Refining a nanobody against the YpjF toxin

The target, YpjF toxin protein from Enterobacterales: MDTTAIREYQKIAAFLLEKHFGLTLNDTNLHDDAVVQALVELNVPVFEAINQLVEKYHLDRIDQNAWSPRSPLLTASHFMVAVLETVPENVQLVRSDETGDRPNQH

The starting binder, a 117-residue nanobody: QLQLVESGGGLVQAGGSLRLSCTASGSTYLSGWFRQGPGKEREFVAYIYSNGNRGYYADSVKGRFTISRDNAKNTLYLQMNSLKSEDTAVYYCAAVYYLDGELYSVWGKGTRVTVSS

Backbone model:
């Protein structure tokens, strides 16, 4: 069992569940390490795993206008936003010299 | 620290094709392409896992763009076909990689693609 891969999967899933559906990881079977291990081994993307829950439980988005007909399903774009919001950027390449800005730490 | 260098950008006529490359200085967990058009926010284009063959795409590019990689060369590719004026943008390579058991992201400097009539 690769606990690092499981924890990263769960971190991204938690972000997407909270942002788009108002759910926590613990509200779903994605809190279960064994379930997530199987998804990681099958290379199931986080957004596809969540879409299975959306379809099974008829989940509604909390971030859509109720008057606009839109799919409740997540896309690869939503996944990549979640990655960028949850994974720190290596910011040591940020310029710090022209305005007195501080060097970024990592 | 992981570094990314993009190449292959240029001027191309609408309907044409172009292939972008992004060479990484080391191994990645996943990598992809983003783009920023004039006056627009940066948007997702495509990504692929380093251990998988399946690409994932924004709806606006599905069927026209193909992401791929060569792990022996640490190089990511974006084959862009049937280019449209709305594909004009600076294209950025991005990657996620492990450092000491933690994931980090990194961005390239970008390569300019101009689709003209």
């Amino acid at each position: 069992m690769d606990t690092t891969a499981i924890r990263e999967y769960q971190k991204i899933a938690a972000f997407l569940l909270e942002k788009h559906f108002g759910l926590t990881l613990n509200d779903t079977n994605l809190h279960d390490d064994a379930v997530v291990q199987a998804l990681v081994e099958l290379n199931v993307p986080v957004f596809e795993a969540i879409n299975q829950l959306v379809e099974k439980y008829h989940l509604d988005r909390i971030d859509q206008n109720a008057w606009s007909p839109r799919s409740p399903l997540l896309t690869a774009s939503h996944f990549m936003v979640a990655v960028l919001e949850t994974v720190p950027e290596n910011v040591q390449l940020v310029r710090s010299d022209e305005t007195g800005d501080r060097p970024n730490q990592h | 620290q992981l570094q990314l260098v993009e190449s292959g950008g240029g001027l191309v006529q609408a309907g044409g094709s172009l292939r972008l490359s992004c060479t990484a200085s080391g191994s990645t967990y996943l990598s992809g392409w983003f783009r920023q058009g004039p006056g627009k926010e940066r948007e997702f284009v495509a990504y692929i896992y380093s251990n998988g063959n399946r690409g994932y795409y924004a709806d606006s590019v599905k069927g026209r763009f193909t992401i791929s990689r060569d792990n022996a060369k640490n190089t990511l590719y974006l084959q862009m076909n049937s280019l449209k004026s709305e594909d004009t943008a600076v294209y950025y390579c991005a990657a996620v990689y492990y450092l000491d058991g933690e994931l980090y992201s990194v961005w390239g400097k970008g390569t300019r693609v101009t689709v003209s009539s």

The site on the target includes a helix bearing Ala76, Phe79, Met80, Val83 and Leu84, followed by a loop from Val87 to Asn90. Nearby lie Pro45, Phe47 and Glu48, along with Thr4 and Glu8 of the N-terminal helix. Numbering runs sequentially along each chain and follows no antibody scheme.

All structures and binding outcomes here are computed predictions, not measurements. Each mutant is built on, and compared with, the best design so far, which we call the baseline.

Q: The binder's Leu103 rests against the target's Glu8 and Val87. Is the L103H mutant predicted to hold on as well as before?

A: No, less well, so leucine stays. The mutant cannot be placed on the target with confidence, leaving no contacts to interpret. Perhaps a polar ring fits this spot poorly.

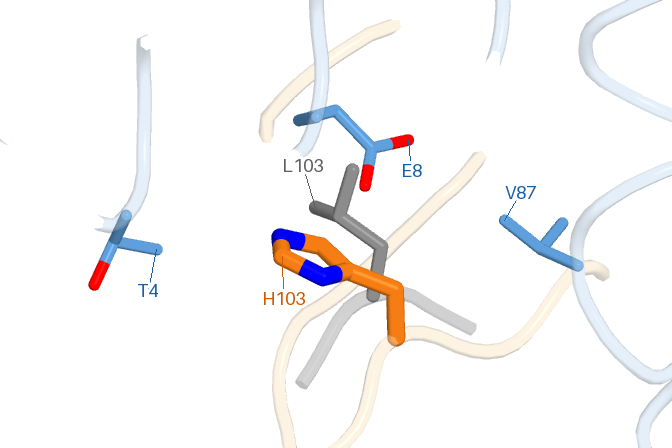
L103H beside target Thr4, Glu8 and Val87, with the old side chain gray, the new one orange and target residues blue. Dashes in these pictures mark polar contacts in a single prediction; the text counts only contacts that most of the models share.

Q: The binder's Tyr56 lies on the target's Pro45 and Phe47. Should Y56F go into the next round?

A: It is optional: predicted binding seems unaffected, and the baseline stands. Phenylalanine meets the same residues, suggesting that the ring makes the contact and the hydroxyl adds little.

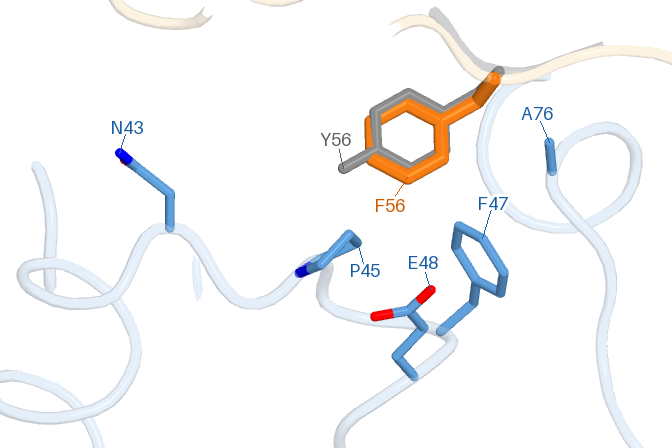
Y56F with target Pro45, Phe47 and their neighbors.

Q: The binder's Gly101 only grazes the target's Thr4. Would you class G101S as affinity-enhancing, affinity-reducing or neutral?

A: Neutral in the prediction, so it is not kept. Serine makes the same marginal contact, and its hydroxyl apparently finds no partner on the target.

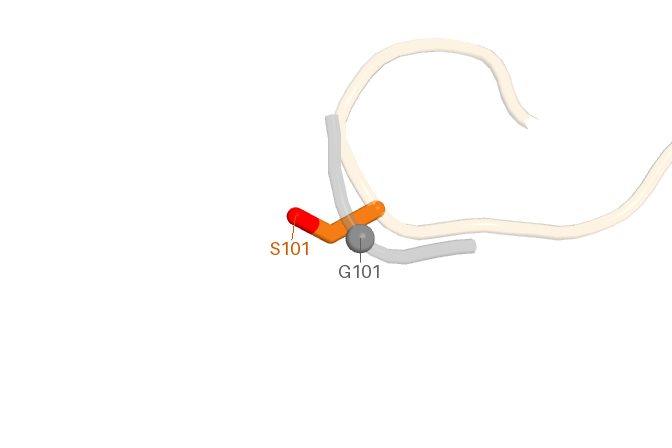
G101S, with no target residue near enough to draw.

Q: The binder's Tyr98 sits against the target's Thr4. Does Y98R make the binder less effective?

A: No, it is predicted to bind more effectively, and it becomes the baseline. Arg98 forms a salt bridge with target Glu8. Elsewhere, binder Glu102 no longer sits close to that like charge, and binder Leu30 gains contact with target Val83. Trading repulsion for attraction probably explains the gain.

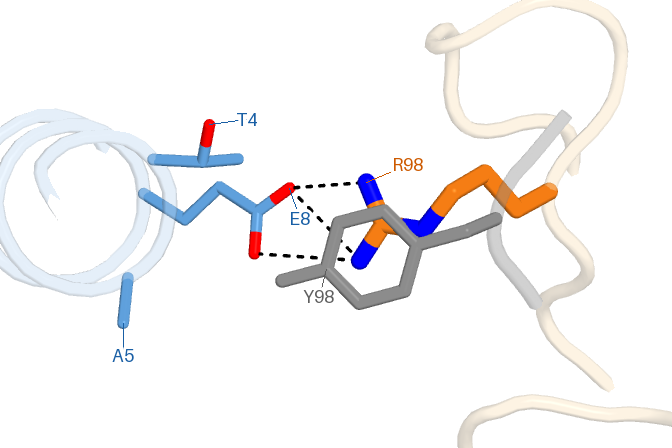
Y98R with target Thr4, Ala5 and Glu8.

Q: The binder's Tyr104 covers the target's Pro88 and Asn90. Is binding increased, decreased or unchanged by Y104G?

A: Predicted binding is decreased, and tyrosine stays. Glycine merely brushes target Val87 and Pro88. Aromatic rings stack well on proline, so the missing ring is the likely cause, perhaps along with a floppier binder loop.

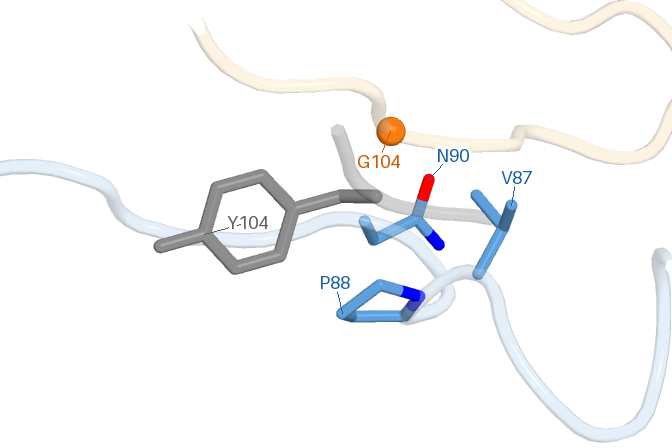
Y104G with target Val87, Pro88 and Asn90.

Q: The binder's Arg54 makes a salt bridge with the target's Glu48. True or false: R54K costs some binding.

A: False; modelled binding is retained, and the baseline stands. Lysine scarcely reaches Glu48, while binder Trp107 gains contact with target Glu89. Either the bridge contributes little or the new contact offsets its loss.

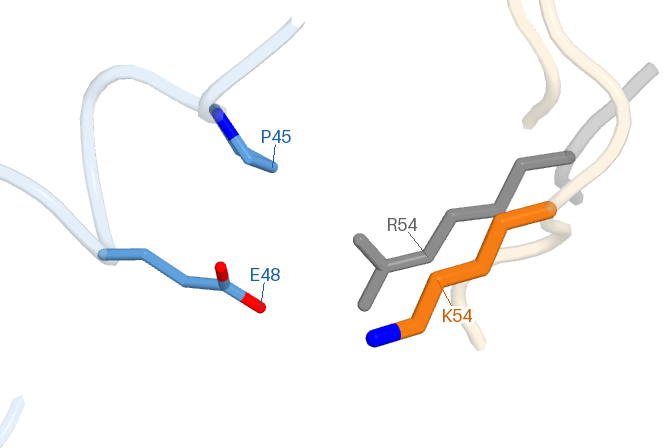
R54K with target Pro45 and Glu48.

Q: The binder's Ser105 hydrogen-bonds, backbone to backbone, with the target's Pro88 and Asn90. Does the S105F mutant hold on as well as before?

A: Yes, about as well in the prediction, and it is not adopted. Phenylalanine keeps those bonds and lies against target Leu84, Val87, Pro88 and Glu89, but binder Leu30 loses target Val83. The gain and loss may cancel.

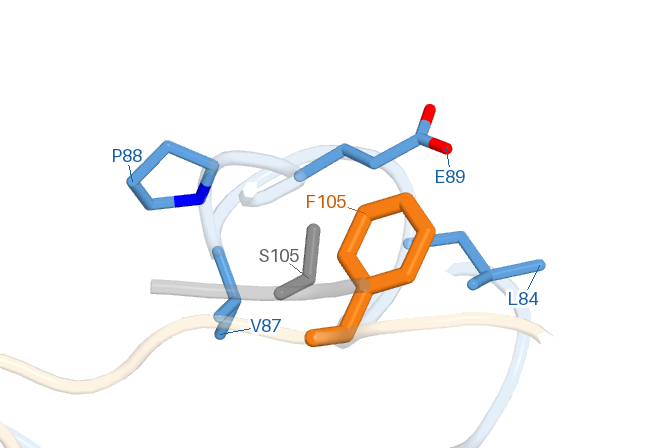
S105F with target Leu84, Val87, Pro88 and Glu89.

Q: Take the same Ser105, with its backbone bonds to target Pro88 and Asn90. Should S105K go forward?

A: Yes; it seems to boost predicted binding, and it joins the baseline. Lysine lies along the same residues as phenylalanine and also hydrogen-bonds to the backbone of target Leu84. The backbone bond to Pro88 survives, though the one to Asn90 goes, and binder Leu103 loses target Val87. Since phenylalanine's packing brings no net gain, the bond to Leu84 plausibly makes the difference.

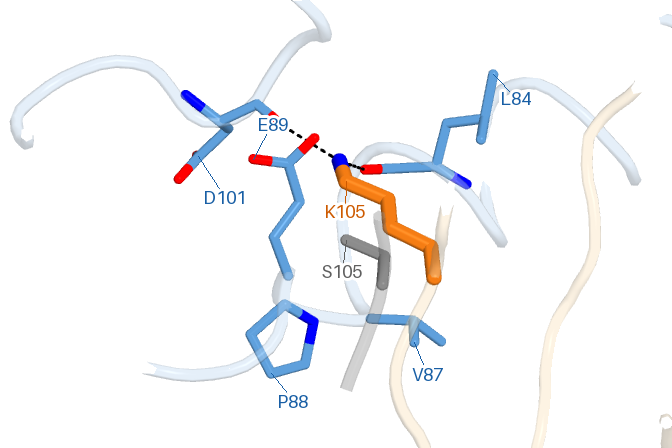
S105K with target Leu84, Val87, Pro88, Glu89 and Asp101.

Q: The binder's Tyr29 skims the target's Glu8, and binder Gly52 has no consistent target contact. Are Y29K and G52S together affinity-enhancing, affinity-reducing or neutral?

A: Affinity-enhancing, as computed, and both enter the baseline. Neither new residue touches the target steadily in this mutant. A lysine near Glu8 could offer electrostatic attraction, but the changes arrive together, so neither can claim the credit.

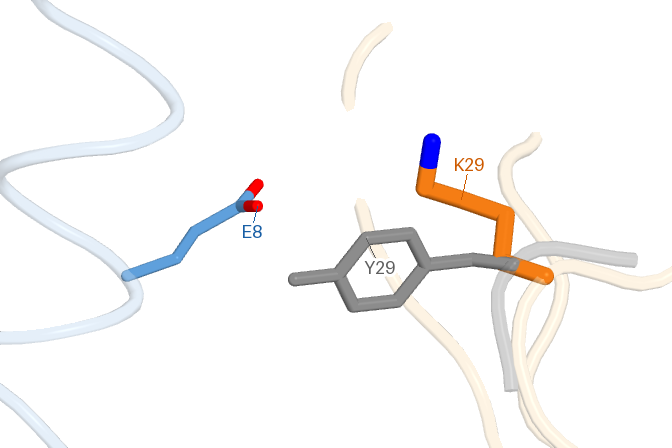
Y29K with target Glu8.

Q: The binder's Arg98 pairs with the target's Glu8. Does R98G make the binder less effective?

A: Yes, it is expected to bind less effectively, so arginine stays. Glycine has no lasting contact with the target, which supports the idea that this salt bridge matters.

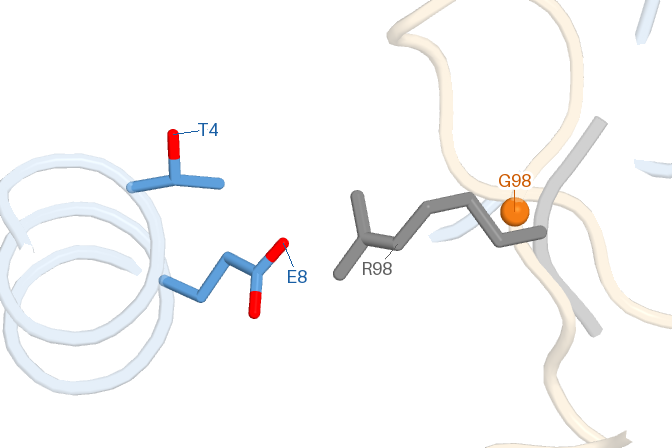
R98G with target Thr4 and Glu8.

Q: The binder's Arg54 still bridges to the target's Glu48. On the present baseline, does R54K leave binding increased, decreased or unchanged?

A: Essentially unchanged in the prediction, and arginine remains. Lysine makes no steady contact, while binder Tyr97 gains a hydrogen bond to target Asn90. Again the Glu48 bridge looks dispensable.

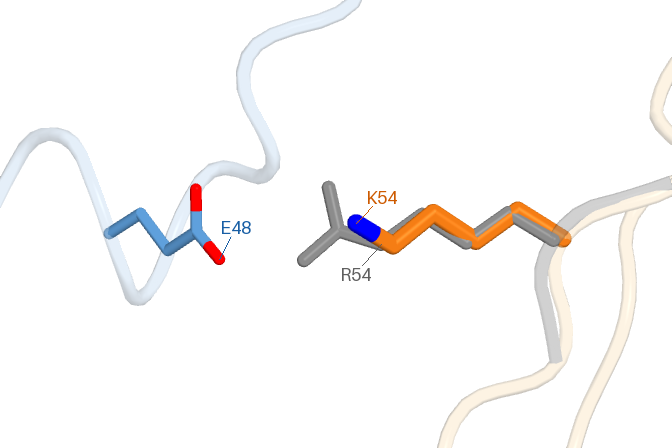
R54K with target Glu48.

Q: The binder's Asn53 has no regular partner on the target. True or false: N53P costs some binding.

A: False; predicted binding is retained, and the baseline stays put. Proline also stays clear of the target, and the bond from binder Tyr97 to target Asn90 appears here too. This position seems to tolerate a stiffer backbone.

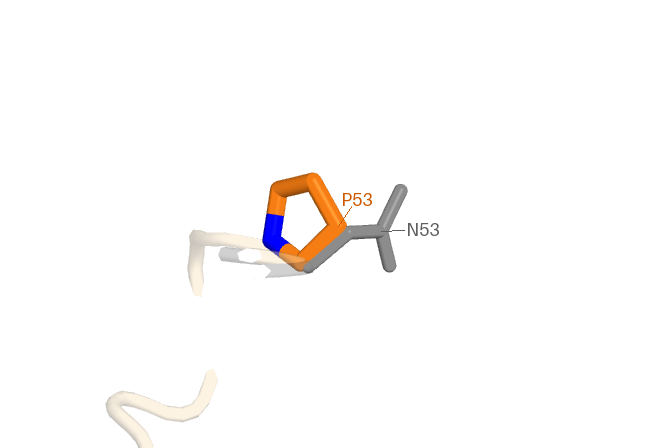
N53P, with no target residue near enough to draw.

Q: The binder's Tyr49 just reaches the target's Phe79. Does the Y49M mutant hold on as well as before?

A: Yes, and it is predicted to hold even better, making it the new baseline. Methionine has no steady contact with the target, so the contacts do not explain the improvement.

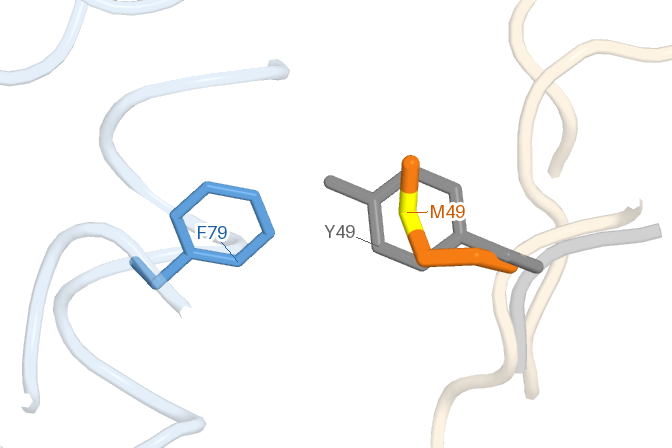
Y49M with target Phe79.

Q: The binder's Leu99 lightly touches the target's Asn90. Should L99I go into the next round?

A: It is optional; computed binding seems unaffected, and leucine is kept. Isoleucine touches Asn90 just as lightly, so the side chain's branching probably matters little.

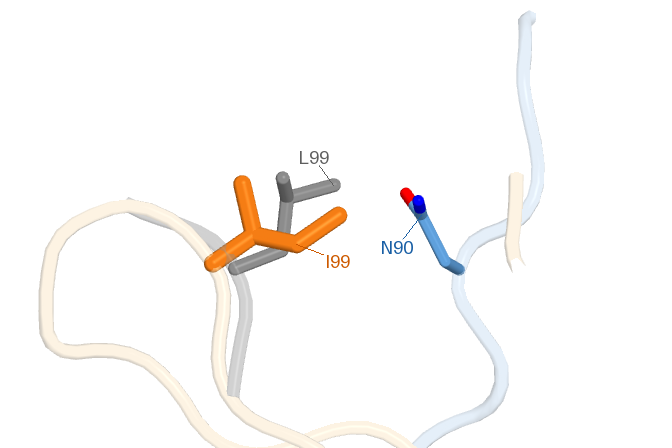
L99I with target Asn90.

Q: The binder's Val96 makes glancing contact with the target's Val83 and Val87. Is V96Y affinity-enhancing, affinity-reducing or neutral?

A: Strongly affinity-reducing in the prediction, so valine stays. The binder adopts a different pose, with tyrosine against target Met80, Val81 and Leu84. The ring is probably too large for the original arrangement.

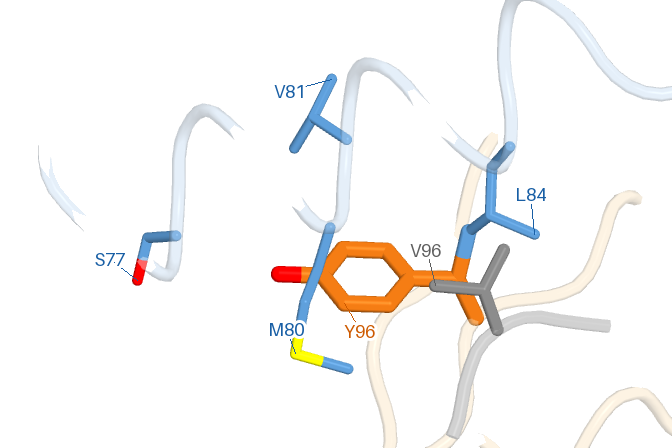
V96Y, with the old binder laid onto the new pose, beside target Ser77, Met80, Val81 and Leu84.

Q: The binder's Tyr47 nestles against the target's Ala76, Phe79 and Met80. Does Y47W make the binder less effective?

A: Yes, predicted binding is far weaker, and the change is dropped. Yet tryptophan keeps those contacts, adds target Pro45 and Phe47, and hydrogen-bonds to the Ala76 backbone. Binder Leu30 also reaches target Phe79, and binder Asn51 bonds to target Asn43. These gains do not explain the loss, though the larger ring may strain the fit.

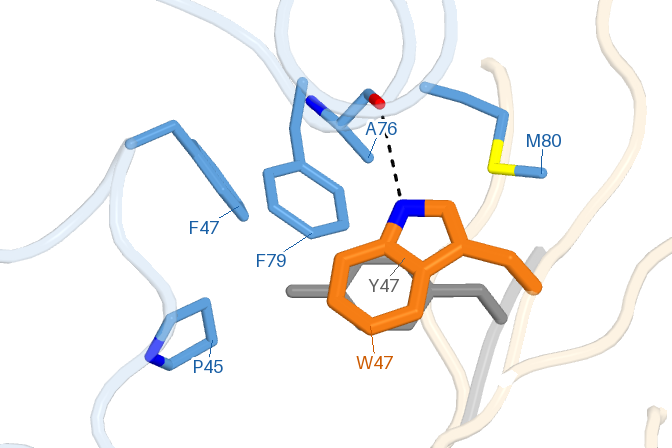
Y47W with target Pro45, Phe47, Ala76, Phe79 and Met80.

Q: The binder's Tyr56 still rests on the target's Pro45 and Phe47. On this baseline, is binding increased, decreased or unchanged by Y56F?

A: About unchanged, as modelled, and tyrosine stays. Phenylalanine preserves those contacts, and binder Leu30 picks up target Phe79. Once more the hydroxyl appears unnecessary.

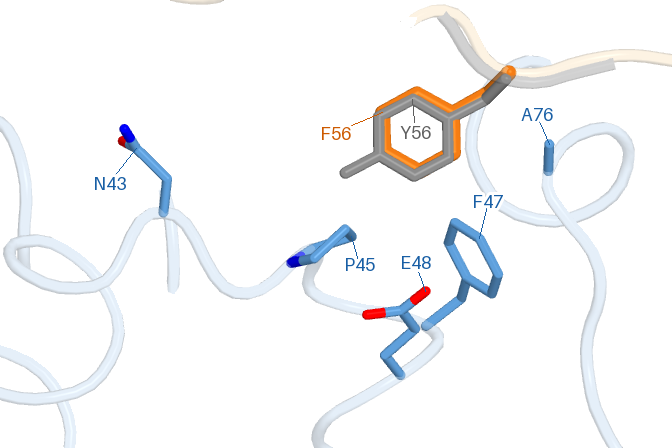
Y56F with target Asn43, Pro45, Phe47, Glu48 and Ala76.

Q: The binder's Tyr97 hydrogen-bonds to the target's Asn90. True or false: Y97N costs some binding.

A: True; the predicted loss is large, and the baseline stands. Asparagine makes no steady target contact, probably because it is too short to reach Asn90. Binder Leu30, Asn51 and Leu103 gain contacts with target Phe79, Asn43 and Val87 respectively, without compensating. The Asn90 bond comes and goes in earlier designs, so the tyrosine ring may also support the binder's own loop.

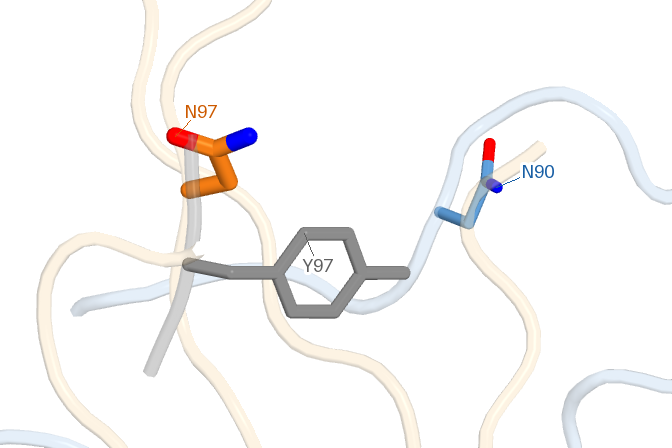
Y97N with target Asn90.

The best design overall carries Y29K, Y49M, G52S, Y98R and S105K: QLQLVESGGGLVQAGGSLRLSCTASGSTKLSGWFRQGPGKEREFVAYIMSNSNRGYYADSVKGRFTISRDNAKNTLYLQMNSLKSEDTAVYYCAAVYRLDGELYKVWGKGTRVTVSS

It is predicted to bind far better than the starting nanobody, and its interface is modelled with confidence. In this structure, binder Lys29 joins Arg98 in forming a salt bridge with target Glu8.

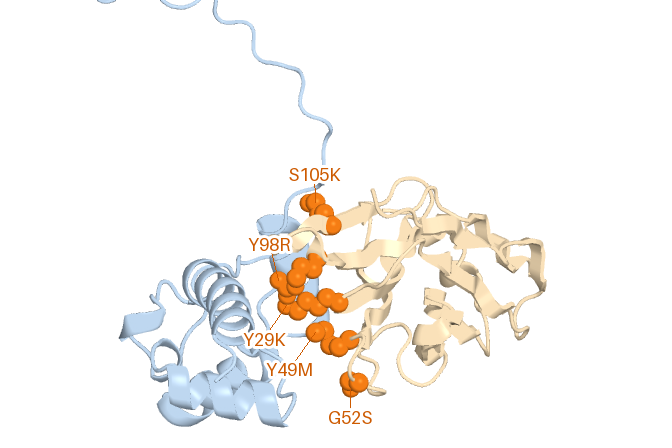
The final complex, with the target pale blue, the binder pale orange and side chains that differ from the start as orange spheres.

So what does this target want from a binder? The predictions favor hydrophobic and aromatic cover for the target helix from Ala76 to Leu84, supplied by binder Leu30, Phe34, Phe44, Tyr47 and Trp107. Beside it, either tyrosine or phenylalanine at binder position 56 suits target Pro45 and Phe47.

They also favor positive charge near target Glu8, most clearly from binder Arg98 and possibly from Lys29, whereas the bridge from binder Arg54 to target Glu48 seems to matter less. Along the target loop from Val87 to Asn90, they favor tyrosines at binder positions 97 and 104, and a lysine at 105 that can both lie along the loop and bond to the backbone of target Leu84. Methionine is preferred to tyrosine at binder position 49, for reasons that remain unclear.

The predictions argue against stripping back the binder's side chains at 97, 98 or 104, against histidine at 103, and against the extra bulk of tyrosine at 96 or tryptophan at 47. On this surface, a side chain can touch more of the target and still leave predicted binding much worse.